# Side-chain replacements in a minibinder against Ribonuclease VapC

The target was Ribonuclease VapC from Cyanobacteriota.

Target sequence: MVVDSSGWIEVFTNGVQAERFLALMADESSLVVPAISIFEVFKWVLREHGEAQAIQAAAVMQRGQVVDLDSRLALAAAQLSHALQLPMADSIILATARDRQARLHTMDSDFRGIADVEWIDLIT

Starting minibinder sequence: LKRMLNRRWKSLKKAFRKTRRKLRKAKKEGASEETINAIKQKEKELVSQILDTVEVMMSNGISAEQ

Modelled complex:
Amino acid sequence: MVVDSSGWIEVFTNGVQAERFLALMADESSLVVPAISIFEVFKWVLREHGEAQAIQAAAVMQRGQVVDLDSRLALAAAQLSHALQLPMADSIILATARDRQARLHTMDSDFRGIADVEWIDLIT
Amino acid sequence: LKRMLNRRWKSLKKAFRKTRRKLRKAKKEGASEETINAIKQKEKELVSQILDTVEVMMSNGISAEQ
């Protein structure tokens, strides 16, 4: 399973849907972490709370199976970005999930209606 | 362990939401920079505790209860 930046941030701020994502993260051996999500979460936590918290958040994320962006995955992501009109980061995350035959779990509405994605509305 | 972690998770949820409400109120009312920074410092501490709790839950295969 893949959890995108929105899911990680939801957990780290103990948000309304935090328990749904935390249940996925409890199965660490099945948790796939795109390296770009570490960048996004670190940057967000650094801005909102500070460096100590950002370092800690990145360390927690790295308990999963981190997947780096290589050239093969970058090309796949570029094709998805073009075909689905997704922002760059979202397309990299989706490409990573599909490469590992994993469902993507997210609160980001950019993913609504996309195959292999579990989109979690704030109110669901 | 599971019971203790879930109690801590729920306690942190309440404390974090209370601190966020306090921060929003202080900003809206134009509180001093010192007051706002003290609330922000409390918020940072709670985030660190949430992160610690998440890490322990993940390392033990424990999810939060509804």
């Amino acid at each position: 399973m893949v959890v995108d930046s929105s899911g990680w941030i939801e957990v780290f701020t103990n948000g309304v849907q935090a328990e749904r994502f935390l249940a996925l993260m409890a199965d660490e051996s099945s948790l796939v972490v795109p390296a770009i999500s570490i960048f996004e979460v670190f940057k967000w936590v650094l801005r909102e709370h500070g460096e100590a918290q950002a370092i800690q958040a990145a360390a927690v994320m790295q308990r999963g199976q981190v997947v780096d962006l290589d050239s093969r995955l970058a090309l796949a992501a570029a094709q998805l970005s073009h075909a689905l009109q997704l922002p760059m980061a979202d397309s990299i995350i989706l490409a990573t999930a599909r490469d590992r035959q994993a469902r993507l779990h997210t609160m980001d509405s950019d993913f609504r209606g996309i195959a292999d994605v579990e989109w979690i509305d704030l109110i669901t | 362990l599971k019971r203790m972690l879930n109690r801590r998770w729920k306690s942190l949820k309440k404390a974090f939401r209370k601190t966020r409400r306090k921060l929003r109120k202080a900003k809206k009312e134009g509180a001093s920079e010192e007051t706002i920074n003290a609330i922000k410092q409390k918020e940072k501490e709670l985030v660190s505790q949430i992160l610690d709790t998440v890490e322990v839950m993940m390392s033990n295969g424990i999810s939060a209860e509804q």

Every structure and effect here came from computing and comparing predicted interfaces, and none was measured.

## I50W

Replacing Ile50, in the binder's second helix, with tryptophan was expected to hurt badly. The isoleucine had rested against target Phe12. The indole kept that contact, reached target Asn14 and donated a hydrogen bond to the backbone of target Val11.

The binder's first helix felt the change too. Its Trp9 lost both its packing and its backbone hydrogen bond with target Asn14, although Trp9, Lys13 and Phe16 each picked up another contact. The bulky ring may have competed with Trp9 for room around Asn14, at a cost the new contacts did not repay. The starting sequence remained the working design.

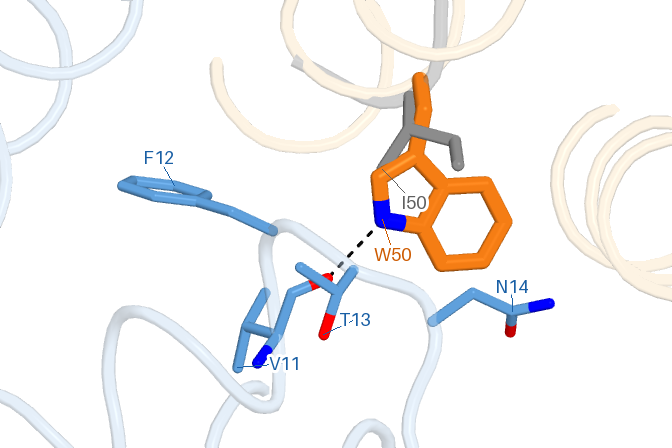
I50W beside target Val11, Phe12, Thr13 and Asn14, with the old side chain in gray, the new one in orange and the target's residues in blue. In every panel, a dashed line is a polar contact in that particular model; the text counts only contacts that most of the models share.

## M57F

Phenylalanine in place of binder Met57, near the end of the second helix, was expected to help. Both side chains lay against target Leu22. Elsewhere, binder Val54 gained contact with target Phe12 and binder Ala64 with target Leu22, while binder Trp9 traded target Ala18 for Glu19.

A flat, rigid ring plausibly covered the leucine better than a flexible methionine did, with less freedom to lose on binding. M57F was carried forward into the working design.

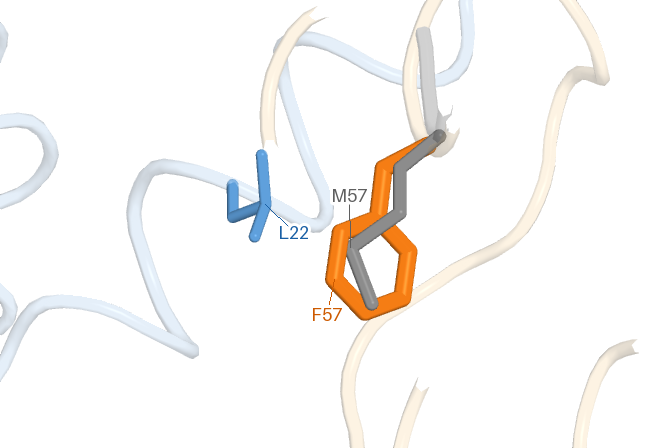
M57F shown with target Leu22.

## F16L

The F16L replacement, in the binder's first helix, was expected to make little difference. Leucine sat against target Thr13 just as phenylalanine had, and no other contacts changed. The small nonpolar patch of a threonine apparently did not need an aromatic partner. With nothing gained, the working design kept Phe16.

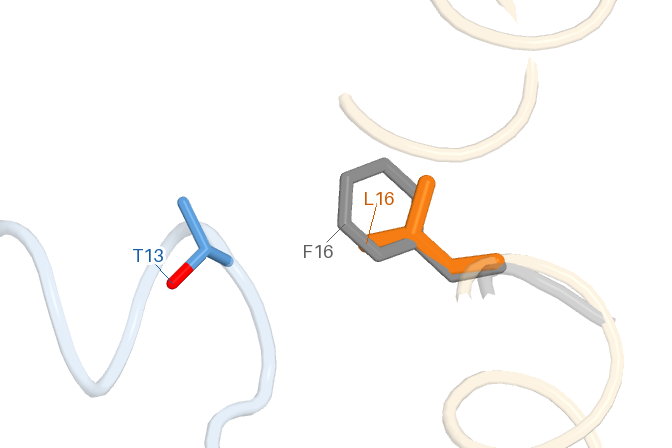
F16L next to target Thr13.

## E43L

Changing Glu43 in the binder's second helix to leucine was expected to hurt a great deal. The glutamate had lain against target His49, but the mutant could not be placed reliably on the target, so there were no new contacts to compare. A polar, negatively charged side chain may have suited the neighborhood of the histidine better than a purely hydrophobic one. Glu43 stayed.

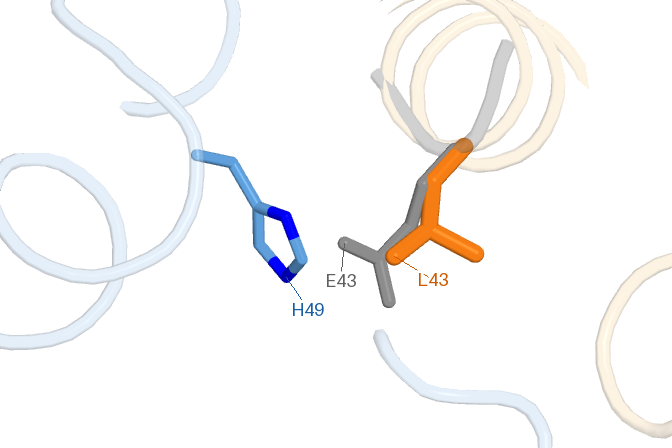
E43L near target His49, with the mutant laid onto the working design's pose.

## L51K

Lysine at binder position 51, in the second helix, was expected to hurt severely. Leu51 had been surrounded by target Phe12, Gln53, Gln56 and Ala57, bridging two of the target's helices. With lysine, the prediction gave no trustworthy binding arrangement.

The likely problem was a charge pushed into a sheltered site, where it would have to shed water with no acidic partner among those residues. The replacement was dropped.

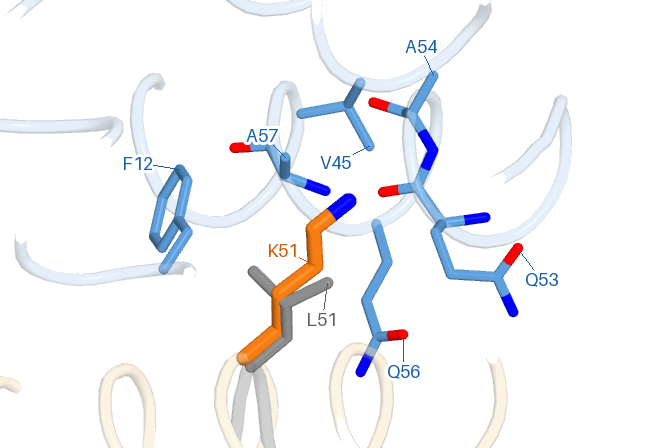
L51K superimposed on the working design's pose, among target residues including Phe12, Gln53, Gln56 and Ala57.

## E65V

Swapping Glu65 in the binder's C-terminal loop for valine was expected to be roughly neutral. Both side chains only grazed target Glu19, and the neighboring binder Gln66 lost its contact with that residue. Since an acidic side chain and a small hydrophobic one fared alike, this position probably contributed little. The working design was unchanged.

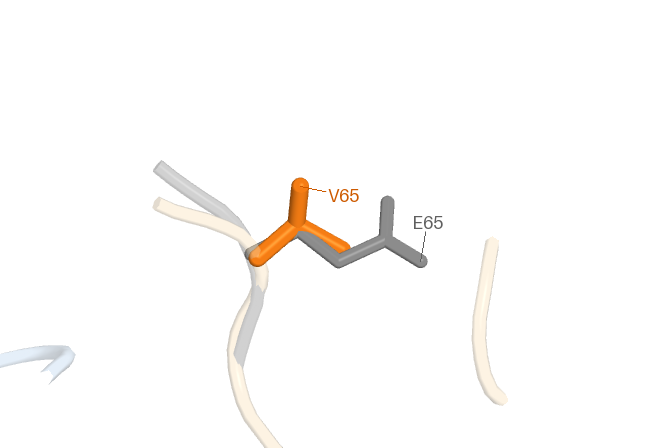
E65V, with no target residue close enough to be drawn.

## E43P

A proline in place of binder Glu43 was expected to hurt heavily. Where glutamate had leaned on target His49, proline hardly reached it, and binder Gln66 lost contact with target Glu19.

Proline lacks the backbone amide hydrogen that a helix relies on, so it may have distorted the second helix. Yet leucine, which suits helices well, had also fared very poorly here, suggesting that the glutamate itself mattered. It was retained.

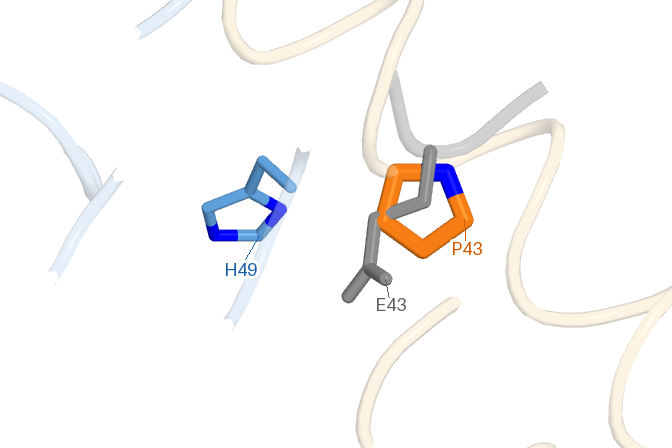
E43P shown with target His49.

## V54W

Enlarging Val54 in the binder's second helix to tryptophan was expected to hurt greatly. In the working design, the valine touched target Val11, Phe12 and Leu22, and the mutant yielded no dependable model of the complex.

Those hydrophobic partners would suit an indole chemically, so size was the more likely obstacle. A large ring in an already filled space could have held the helix away from the target. The mutant was set aside.

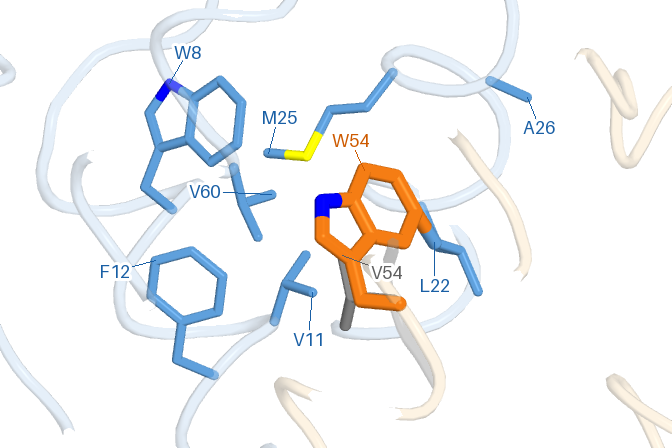
V54W amid target residues including Trp8, Val11, Phe12, Leu22 and Met25.

## S48A

Trimming binder Ser48, also in the second helix, to alanine was expected to leave binding about the same. The serine had formed a hydrogen bond to target Gln53 and, through its backbone, another to target Gln56. Alanine made only glancing contact with either.

Two hydrogen bonds appeared elsewhere, one from binder Lys13 to the backbone of target Asn14 and one between the backbone of binder Lys44 and target Gln53. These may have offset the loss, or the serine's bonds may have been worth little in competition with water. Ser48 was kept.

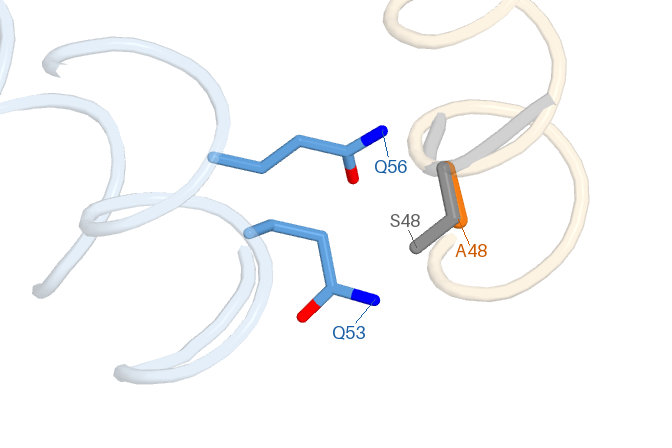
S48A beside target Gln53 and Gln56.

## A64H

The A64H replacement, in the binder's C-terminal loop, was expected to hurt sharply. Alanine had nestled against target Glu19 and Leu22, whereas histidine held on to Glu19 alone. Binder Met58 also lost contact with target Glu28, as did binder Gln66 with target Glu19.

Losses on both sides of the replacement suggested that the larger, more polar ring kept the tail from lying close to the target. The working design retained Ala64.

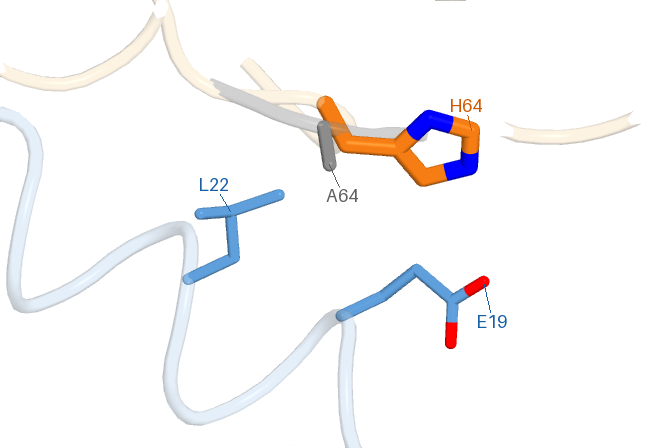
A64H with target Glu19 and Leu22.

## S63W

Putting tryptophan in place of Ser63, in the same binder loop, was expected to hurt badly. The serine had sat against target Ala23, and no reliable placement emerged for the mutant. A loop running so close to a target helix may have had no room for an indole, although there were no new contacts to confirm that. The replacement was not adopted.

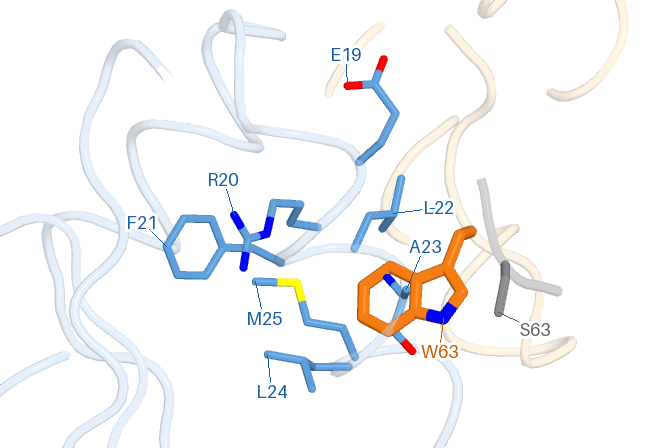
S63W laid onto the working design's pose, alongside the target stretch from Glu19 to Met25.

## L12F

Exchanging Leu12 in the binder's first helix for phenylalanine was expected to hurt a lot. Each side chain only brushed target Asn14, and nothing else changed at the interface, so the contacts did not explain the result. One possibility was that the leucine helped the binder's own helices fit together. Leu12 remained.

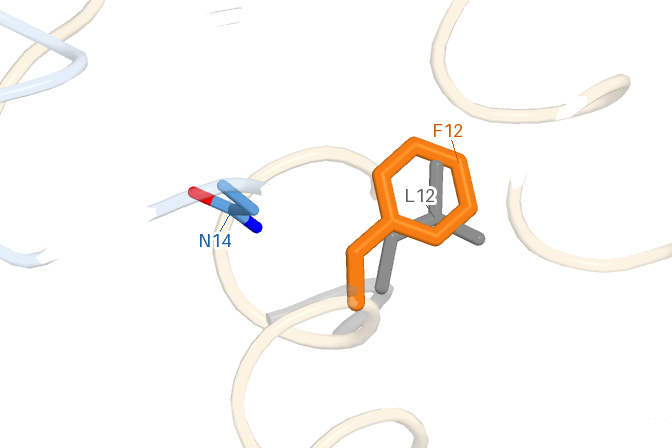
L12F near target Asn14.

## V54A

Shrinking binder Val54 to alanine was expected to help. Valine had pressed against target Val11, Phe12 and Leu22, while alanine only skimmed Val11 and Leu22. One helical turn along, binder Met58 gained contact with target Val60, and in the loop binder Ser63 lost contact with target Ala23.

Together with the tryptophan result, this pointed to a tight spot where even valine was a little large. A lone methyl group may have let the surrounding side chains settle better, and alanine's stronger preference for helices could also have contributed. V54A joined M57F in the working design.

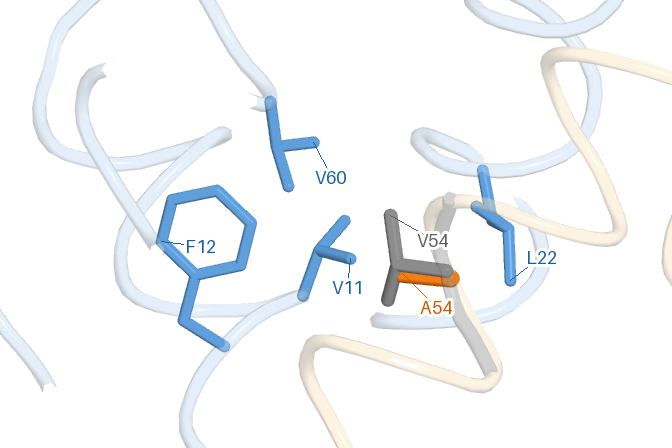
V54A with target Val11, Phe12, Leu22 and Val60.

## K13T

Threonine in place of Lys13, in the binder's first helix, was expected to hurt severely. The lysine had lain along target Asn14 and hydrogen-bonded to it, bonded to the backbone of target Gly15, and formed a salt bridge with target Glu19. The mutant's position on the target could not be predicted with confidence.

Short, uncharged threonine presumably could not reach both the target loop and the nearby carboxylate, and its branched side chain is also less comfortable in a helix. Lys13 stayed.

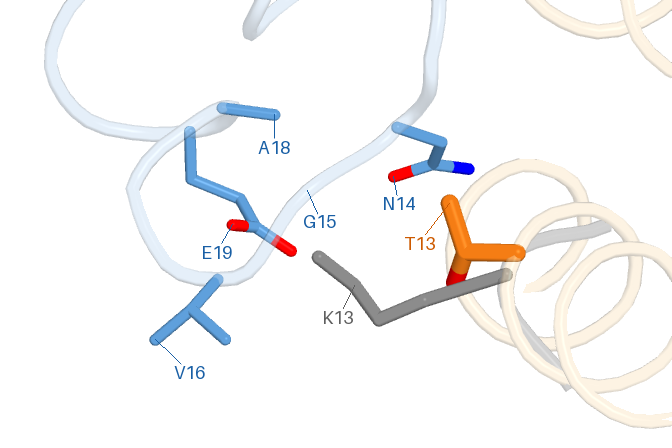
K13T overlaid on the working design's pose, near target residues including Asn14, Gly15 and Glu19.

## L12I

Replacing binder Leu12 with its isomer isoleucine was expected to hurt. Both made only marginal contact with target Asn14, but the adjacent binder Lys13 lost its hydrogen bond to that residue.

Branching closer to the backbone may have nudged the first helix and its lysine. As phenylalanine had also been unfavorable, leucine's particular shape seemed to matter more than hydrophobicity alone. The working design kept it.

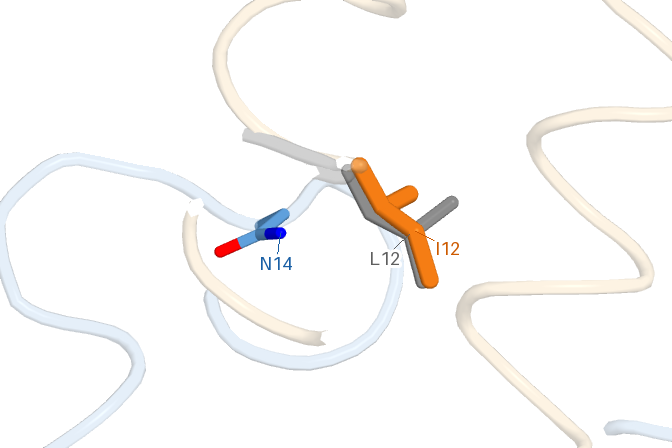
L12I shown with target Asn14.

## G61I

Isoleucine in place of Gly61, in the loop after the binder's second helix, was expected to hurt a great deal. The glycine had been only just in touch with target Ala26, and the prediction found no convincing placement for the mutant.

Glycine can adopt backbone angles that are strained for other residues, especially branched ones like isoleucine. It may have provided the turn that steered the tail along the target. Gly61 was kept.

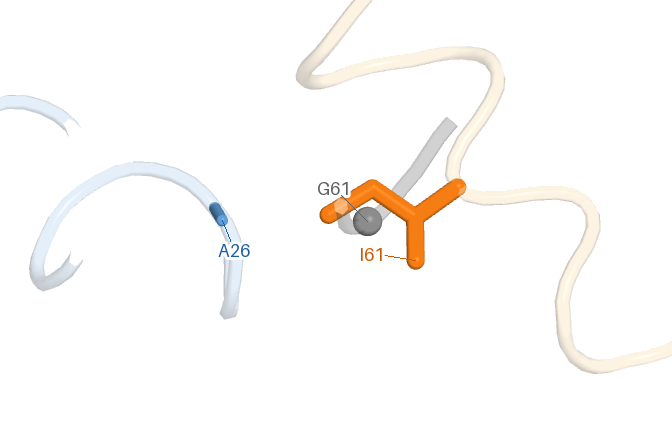
G61I near target Ala26.

## K44Q

Little change was expected from turning Lys44, in the binder's second helix, into glutamine. The new side chain preserved the lysine's packing against target His49 and Gln53 and added a hydrogen bond to the backbone of His49. That bond brought no clear predicted benefit, perhaps because it merely replaced bonds to water. The replacement was not carried forward.

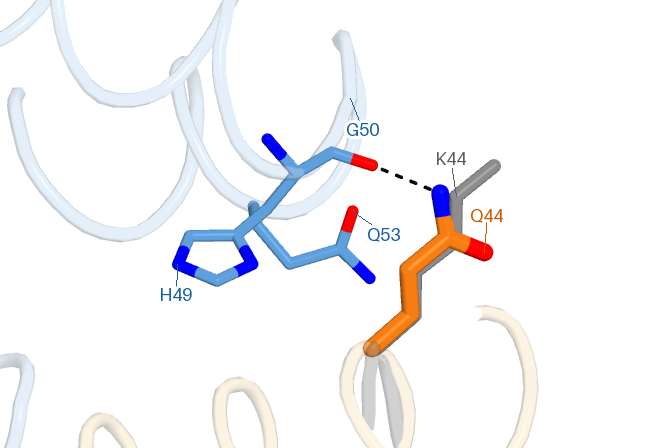
K44Q beside target His49, Gly50 and Gln53.

## K44R

Arginine at binder position 44 was expected neither to help nor to hurt appreciably. Like lysine, it rested against target His49 and Gln53. With lysine, glutamine and arginine all about equal, a long polar side chain appeared to be enough here, with or without a positive charge. Lys44 was left in place.

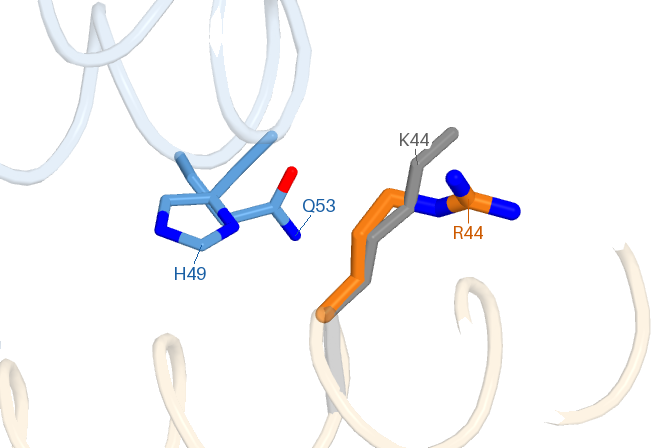
K44R next to target His49 and Gln53.

## F57M

Returning binder Phe57 to methionine, now with Ala54 present, was expected to hurt greatly. Methionine still met target Leu22, and binder Ser63 even regained its contact with target Ala23, so the contacts alone did not account for the drop.

The direction agreed with M57F, since the ring was favored with either valine or alanine at position 54. Its broad, rigid surface may have mattered more once that neighbor was small. Phe57 was retained.

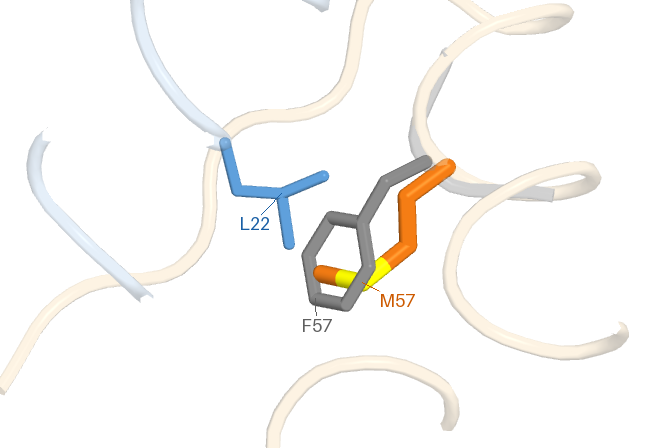
F57M beside target Leu22.

## The final design and what the predictions favored

The best design overall carried M57F and V54A. It was predicted to bind better than the starting sequence, and its interface was modelled with confidence.

Final minibinder sequence: LKRMLNRRWKSLKKAFRKTRRKLRKAKKEGASEETINAIKQKEKELVSQILDTAEVFMSNGISAEQ

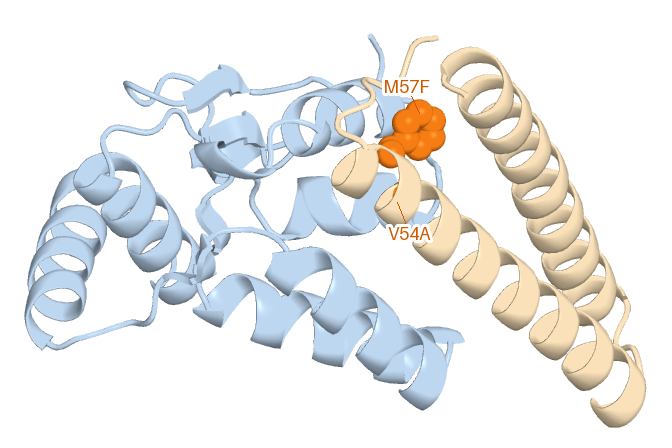
The whole final complex, with the target in pale blue, the binder in pale orange and the replaced side chains, Ala54 and Phe57, as orange spheres.

The predictions favored a closely fitted hydrophobic face on the binder's second helix: Ile50 and Leu51 against target Phe12, a small alanine at position 54, and an aromatic ring at 57 over target Leu22. On the polar side, they favored binder Lys13, long and positive enough to link the target's Asn14 loop with Glu19, and binder Glu43 beside target His49. Binder Trp9, Glu55 and Met58 also made prominent contacts, including a salt bridge from Glu55 to target Arg63, but they were never replaced, so their importance went untested.

Binder positions 16, 44, 48 and 65 tolerated the replacements tried, whereas Leu12 and Gly61 did best as they were. The predictions argued against bulky rings at binder positions 50, 54, 63 and 64, a positive charge at 51, a short neutral side chain at 13, and leucine or proline at 43. Overall, they seemed to reward a side chain that fitted its space more than one that merely added surface or another hydrogen bond.